The target is PTK9 tyrosine kinase 9 from Nectriaceae, possibly a single domain of it.

Target sequence: MSTESTERKTINVPASSEQREERLRGLLDDRTKTALHELQEGELLQLTVDYAEHEAQFTNSYKEVAPESVGEYFASPSPQTFFFYRYPGSGAVVLIWTRYPLATSTKHTNAQNRVRWDLALVAEREGIEALHMLKITSQNDVTAESLREAVNSSVSQGTNNLE

Starting minibinder: QLSFLSEKQIEQIERIVKEAYEKGGEDIYDLVDRIIDKFNLKVNLKQMKELAEYIEKQFEKLQKKQ

Co-folded model of the target and the binder:
């Protein structure tokens, strides 16, 4: 019988490679890409996201921030703020962001998740080889221990107790 | 191969992926994020990409089985 197996049925149509490339290219300006490329050990790079434009802008860079001090920068956490932190001694980088409140619409949470994916992919293109994720709800979630756990995620071989 | 996940987690994820395939219309990256949130996974970018590739392969497998 006829096999139309070459016809691709997609449950979820991913953005074309052209659309994704254009989206990634427009996410960060050259200054921010350079800041990522040159991210130093202990540097905490702050970006502000414009979800409507799917863009992130350089806001601040803080140098020589010890892991136990990173939480000080989250006193007023915002879903529009993203941080890249290069963990001292390991070369690993942590992408840190604050989730929207639980009652927030799916539209907003999806937009944030897509920006997070795109920020991670652009950071990889700028030479960040070990990129880890830390999604927080409050300042208390940013601690020396949570940062260490994030950079060790592949080593911990963590099984979550999801019972 | 999702070596950072337990056999129990992989079994549960396989069911979620099958349900998403049958329902349709969900972006694979969105599905990855939904899985991460549901199981509170602590993953890096490499592991996120491995999960996305796993989902793609599962969708292809399911498409061939009809």
């Amino acid at each position: 019988m006829s096999t139309e197996s070459t016809e691709r049925k997609t449950i979820n149509v991913p953005a074309s490679s052209e659309q994704r490339e254009e989206r990634l290219r427009g996410l960060l300006d050259d200054r921010t890409k350079t800041a990522l490329h040159e991210l130093q050990e202990g540097e905490l790079l702050q970006l502000t996201v414009d979800y409507a434009e799917h863009e992130a802008q350089f806001t601040n860079s803080y140098k020589e921030v010890a892991p136990e001090s990173v939480g000080e920068y989250f006193a007023s956490p915002s879903p529009q703020t993203f941080f890249f932190y290069r963990y001292p001694g390991s070369g690993a980088v942590v992408l840190i962001w604050t989730r929207y409140p639980l009652a927030t619409s799916t539209k907003h949470t999806n937009a944030q998740n897509r920006v997070r994916w795109d920020l991670a992919l652009v950071a990889e293109r700028e030479g960040i080889e070990a990129l880890h994720m830390l999604k927080i709800t409050s300042q208390n979630d940013v601690t020396a221990e949570s940062l260490r756990e994030a950079v060790n995620s592949s080593v911990s071989q963590g099984t979550n107790n999801l019972e | 191969q999702l070596s950072f996940l337990s056999e129990k987690q992989i079994e549960q994820i396989e069911r979620i992926v099958k349900e998403a395939y049958e329902k349709g219309g969900e972006d694979i990256y969105d599905l990855v994020d939904r899985i991460i949130d549901k199981f509170n996974l602590k993953v890096n970018l490499k592991q996120m990409k491995e999960l996305a590739e796993y989902i793609e392969k599962q969708f292809e497998k399911l498409q061939k089985k009809q």

None of these binders has been made or assayed, and all structures and binding effects are predictions.

## Design 1

The variant changing aspartate 27 to proline, tyrosine 29 to aspartate and lysine 42 to glutamine is predicted to bind far less strongly than the starting baseline. It cannot be placed reliably on the target. Tyr29 originally rests against target Arg20 and Trp117, so losing its ring may contribute, although the replacements are not separated here.

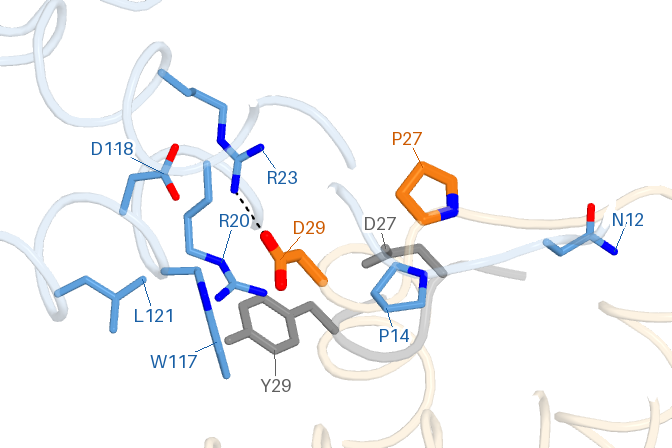
Tyrosine 29 to aspartate and aspartate 27 to proline near target Arg20 and Trp117, with old side chains gray, new ones orange and target residues blue. Each close-up shows one of several predicted models, with close polar atoms joined by dashes; a bond that most other predictions lack is treated as absent in the text.

## Design 2

Replacing aspartate 33 with tryptophan produces weaker predicted binding. Asp33, in the binder's second helix, forms a salt bridge with target Arg116 and a hydrogen bond with Trp117. The indole reaches further, to target Trp97 and Met133, but gives up both bonds, and the binder shifts. Added surface apparently does not repay the lost carboxylate.

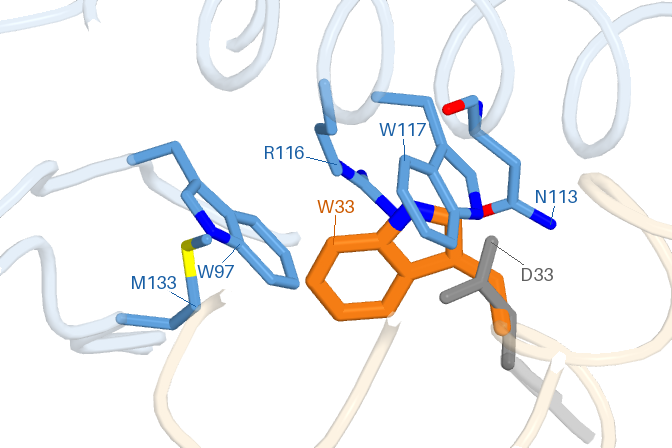
Aspartate 33 to tryptophan, with target Trp97, Arg116, Trp117 and Met133.

## Design 3

Changing phenylalanine 4 to glutamate, aspartate 30 to threonine and asparagine 40 to serine yields a binder predicted to be much looser than the baseline. Asp30's salt bridge to target Arg114 disappears, Thr30 only grazes target Asn110, and the binder moves. The other two positions hardly meet the target, and no single replacement can be blamed.

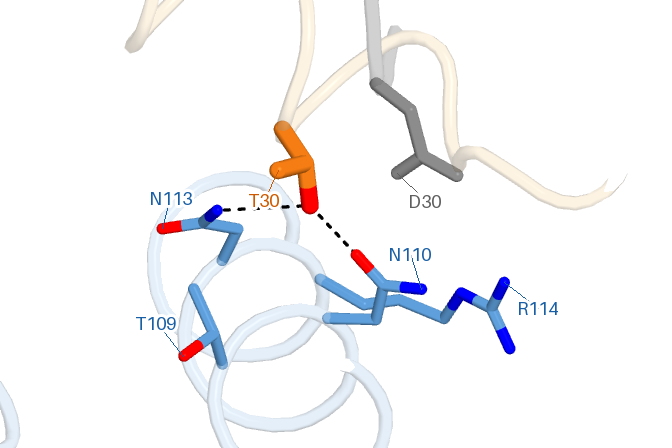
Aspartate 30 to threonine, with target Asn110 and Arg114.

## Design 4

With glycine 24 to valine, aspartate 27 to leucine and aspartate 33 to leucine, the predicted advantage lies heavily with the baseline. Leu33 still lies against target Asn113, Arg116 and Trp117 but cannot bond as the carboxylate does, while the two loop positions make no lasting contact. The binder settles differently, and new salt bridges from its Glu26 and Asp37 evidently fail to compensate.

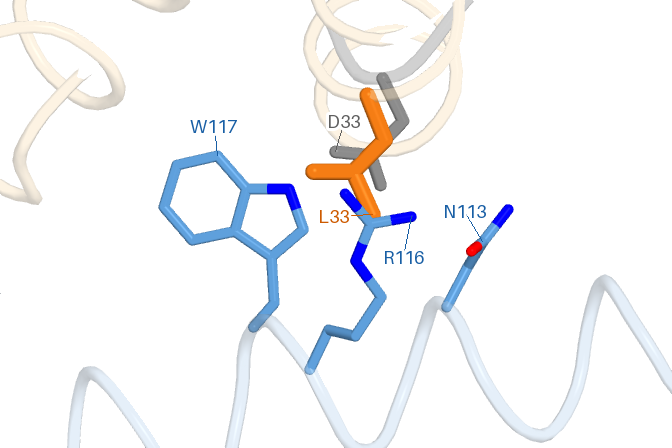
Aspartate 33 to leucine, with target Asn113, Arg116 and Trp117.

## Design 5

The aspartate 33 to valine variant is expected to bind much less strongly. This replacement alone leaves the model without a dependable binding arrangement. Valine offers target Arg116 no charge and suits helices poorly, and the result reinforces the inference that this pose relies on the aspartate.

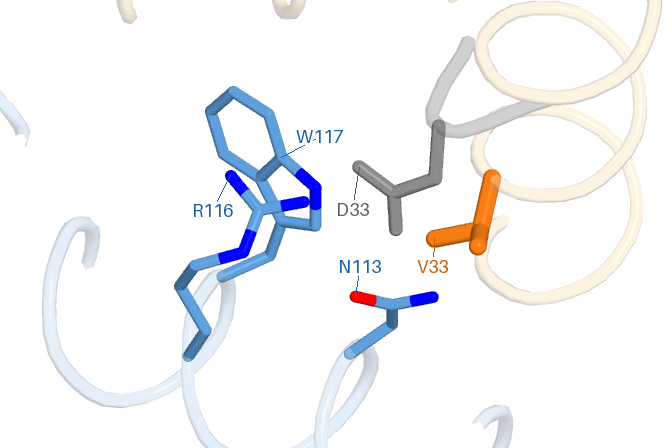
Aspartate 33 to valine, with target Asn113, Arg116 and Trp117.

## Design 6

Glycine 25 to isoleucine, leucine 45 to lysine and methionine 48 to isoleucine together produce far weaker predicted binding. No credible complex emerges. In the baseline, Leu45 of the third helix sits among target Ala120, Glu124, Leu131 and Met133, with Met48 covering Trp117 nearby. A charge in this largely nonpolar patch is plausibly costly, though the other replacements may share responsibility.

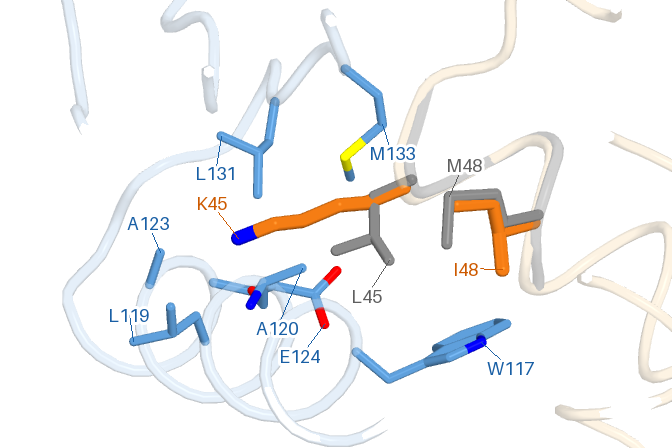
Leucine 45 to lysine and methionine 48 to isoleucine, overlaid on the baseline pose, with target Trp117, Ala120, Leu131 and Met133.

## Design 7

Changing serine 3 to tyrosine, serine 6 to proline and valine 32 to serine gives what is expected to be a much looser binder. Positions 3 and 6 have no stable target contact before or after. Val32 leans on target Trp117, which the smaller, polar serine merely brushes, and the binder shifts; that lost packing may explain part of the decline.

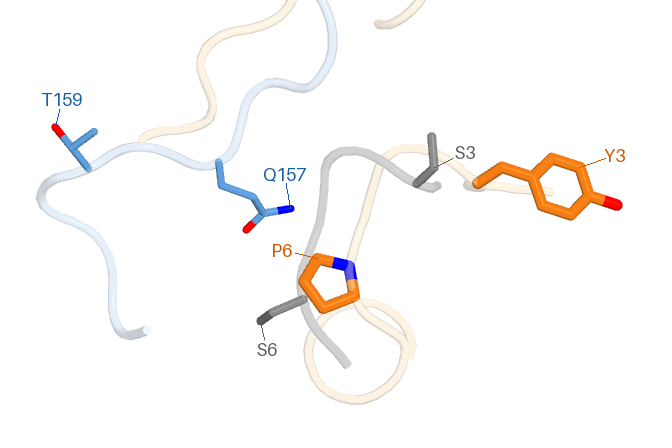
Serine 3 to tyrosine and serine 6 to proline, with target Gln157 and Thr159.

## Design 8

Against tyrosine 29 to valine, aspartate 33 to glutamate and glutamine 63 to methionine, the baseline holds a large predicted advantage. Val29 still touches target Trp117 but loses Arg20, and Met63 leaves target Lys9. Glu33 retains the salt bridge to Arg116, yet neither it nor Val29 hydrogen-bonds to Trp117. Conserving the charge is not enough in this combination.

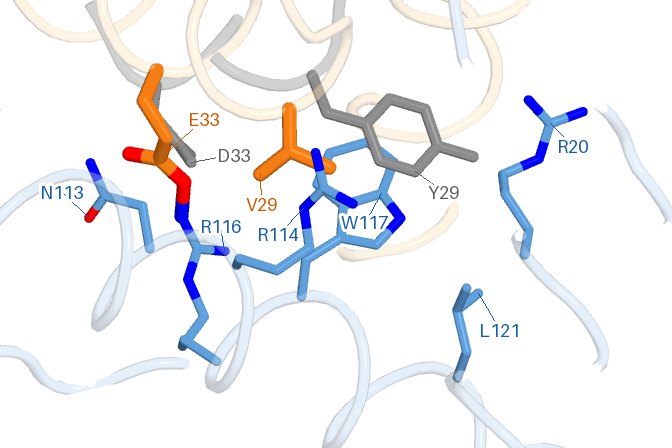
Tyrosine 29 to valine and aspartate 33 to glutamate, with target Arg20, Arg116 and Trp117.

## Design 9

The variant carrying lysine 8 to leucine, tyrosine 21 to glutamine and glutamate 26 to aspartate is predicted to bind less strongly. The two first-helix positions have no persistent target contact, and shortening Glu26 removes only a faint touch on target Asn12. The binder moves, but these contacts do not explain the loss.

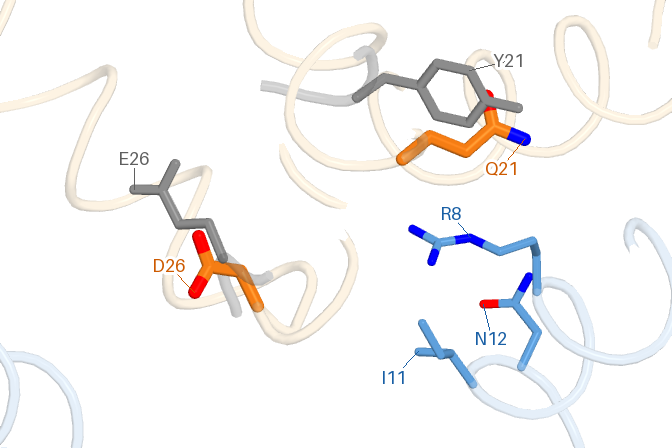
Tyrosine 21 to glutamine and glutamate 26 to aspartate, with target Arg8, Ile11 and Asn12.

## Design 10

Aspartate 30 to threonine, leucine 45 to phenylalanine and alanine 52 to glutamine together produce tighter predicted binding. Phe45 keeps the leucine's contacts, including the backbone hydrogen bond to target Leu131, and its larger ring also reaches Trp117 and Leu121. Gln52 newly meets Trp117, and Thr30 hydrogen-bonds to target Asn110 and Asn113.

As the binder repositions, its Asp27 takes over the salt bridge to Arg114, while Tyr29 and Asp33 lose their hydrogen bonds to Trp117. Fuller nonpolar packing is a plausible cause of the gain, but no replacement is isolated, and Thr30 also appears in design 3, which is predicted to be much weaker. All three are carried into the new baseline.

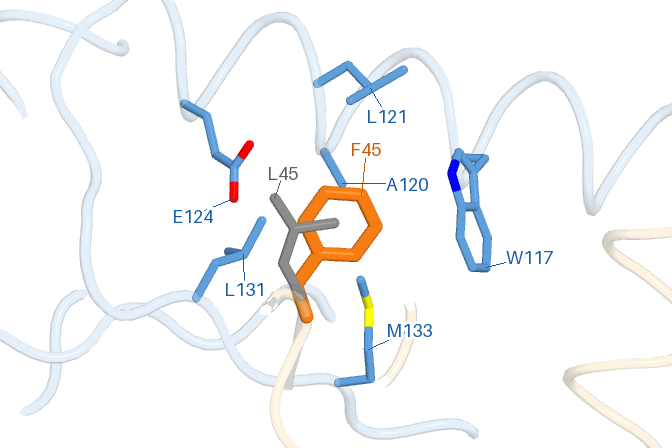
Leucine 45 to phenylalanine, with target Trp117, Ala120, Leu121, Leu131 and Met133.

## Design 11

Changing methionine 48 to glutamine gives a binder predicted to be tighter than the new baseline. The methionine lies against target Trp117 and Met133. Glutamine, similar in length, gives up Met133 but stays on Trp117 and adds a hydrogen bond to Arg116, which likely accounts for the gain. Binder Asp33 also comes to rest against target Lys135. This design becomes the baseline.

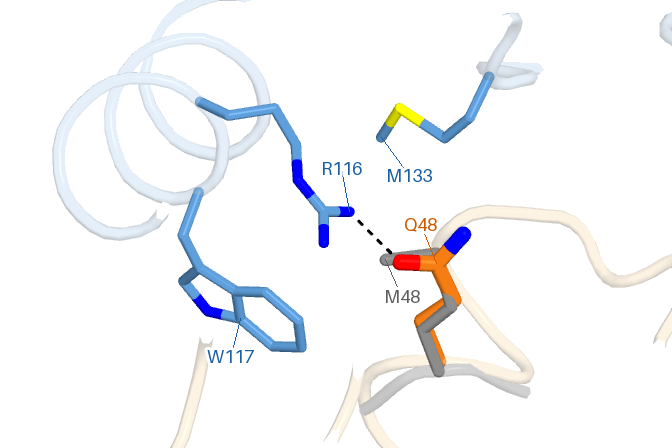
Methionine 48 to glutamine, with target Arg116, Trp117 and Met133.

## Design 12

Asparagine 44 to proline roughly ties with the baseline in predicted binding. Asn44, just before the third helix, contacts target His132 and Ser154 and makes a backbone hydrogen bond to Ser153. Proline only skims this region, so those interactions seem dispensable, or are offset by a stiffer loop. The baseline keeps Asn44.

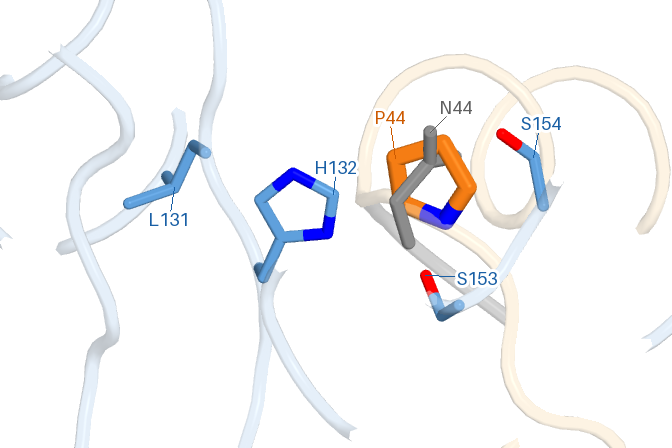
Asparagine 44 to proline, with target His132, Ser153 and Ser154.

## Design 13

The variant combining serine 3 to aspartate, glutamate 26 to leucine and tyrosine 29 to aspartate is expected to bind far less strongly. In the current baseline, Tyr29 spans target Asn113, Arg114 and Trp117, whereas Asp29 reaches only Trp117. Leu26 remains marginal, and a new contact between Asp3 and target Gly158 does not rescue the design.

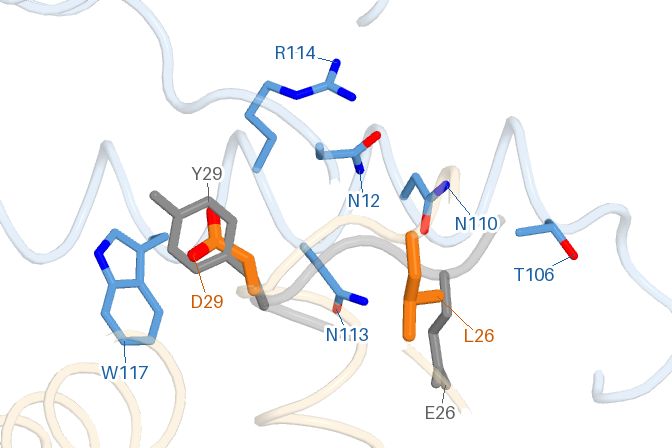
Tyrosine 29 to aspartate and glutamate 26 to leucine, with target Asn12, Asn113, Arg114 and Trp117.

## Design 14

Tyrosine 29 to aspartate, on its own, produces weaker predicted binding. Asp29 touches target Asn113 and Trp117 but loses Arg114, forming no salt bridge despite the complementary charge. The site therefore seems to favor a broad ring, consistent with the decline of every design that replaces Tyr29.

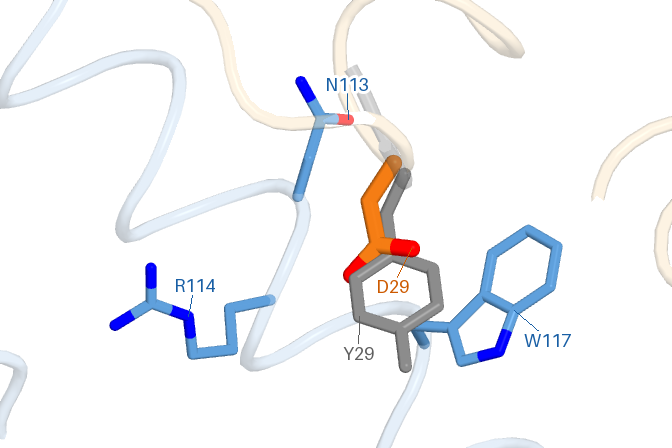
Tyrosine 29 to aspartate, with target Asn113, Arg114 and Trp117.

## Design 15

Changing glutamine 12 to glutamate, glutamate 26 to leucine and aspartate 27 to proline yields a looser binder in the prediction. Positions 12 and 26 contribute little direct contact. Pro27 forfeits the salt bridge to target Arg114, and the backbone hydrogen bonds from binder residues 25 and 27 to target Asn110 both vanish. Disruption of this loop is the likeliest explanation.

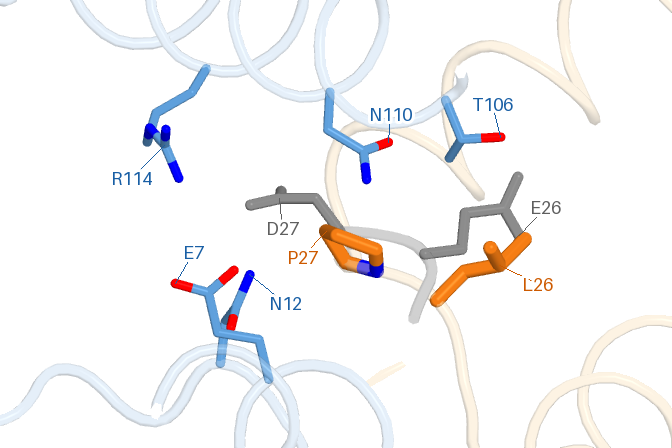
Aspartate 27 to proline and glutamate 26 to leucine, with target Asn110 and Arg114.

## Design 16

With tyrosine 29 to aspartate, aspartate 37 to glutamate and asparagine 44 to proline, predicted binding strongly favors the baseline. Glu37 preserves the salt bridge to target Lys135, but Asp29 again loses Arg114, and Pro44 retains only target Ser154. The decline exceeds that of Asp29 alone, suggesting that weakening a second site compounds it.

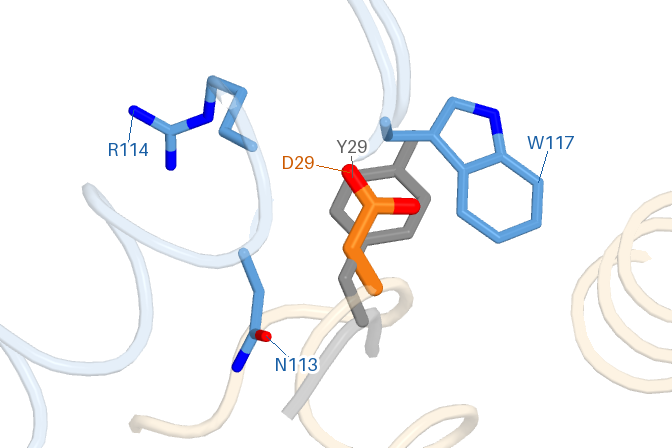
Tyrosine 29 to aspartate, with target Asn113, Arg114 and Trp117.

## What the predictions favor

The best binder is design 11, which adds Thr30, Phe45, Gln48 and Gln52 to the starting sequence and is predicted to bind more tightly, through a confidently modelled interface.

Final sequence: QLSFLSEKQIEQIERIVKEAYEKGGEDIYTLVDRIIDKFNLKVNFKQQKELQEYIEKQFEKLQKKQ

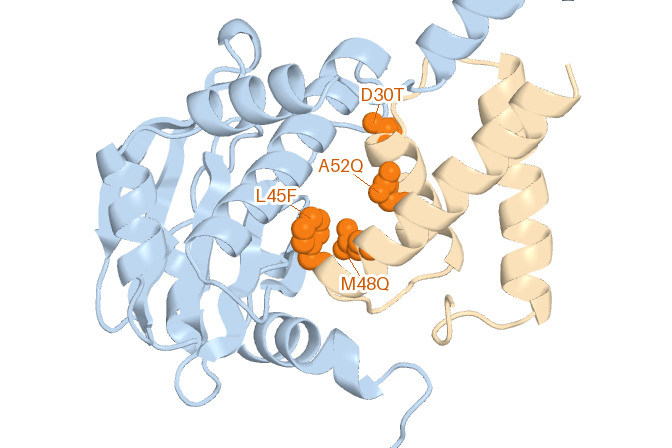
The final complex, with the target pale blue, the binder pale orange and the replaced side chains as orange spheres.

The predictions favor a binder that surrounds target Trp117, using aromatic rings at positions 29 and 45 and glutamines at 48 and 52. Phe45 also fills the nonpolar patch at target Leu121, Leu131 and Met133, while Gln48, the only replacement shown to help by itself, hydrogen-bonds to Arg116.

Around this center, the favored side chains are polar: binder Asp27 pairs with target Arg114, Asp33 and Asp37 with Lys135, Lys49 with Glu124, and Thr30 with Asn110 and Asn113. Position 44 tolerates proline alone. The predictions argue against aspartate at 29 and, at least in the starting pose, nonpolar residues at 33. On the less direct evidence of combined replacements, they also disfavor proline at 27, serine at 32 and lysine at 45.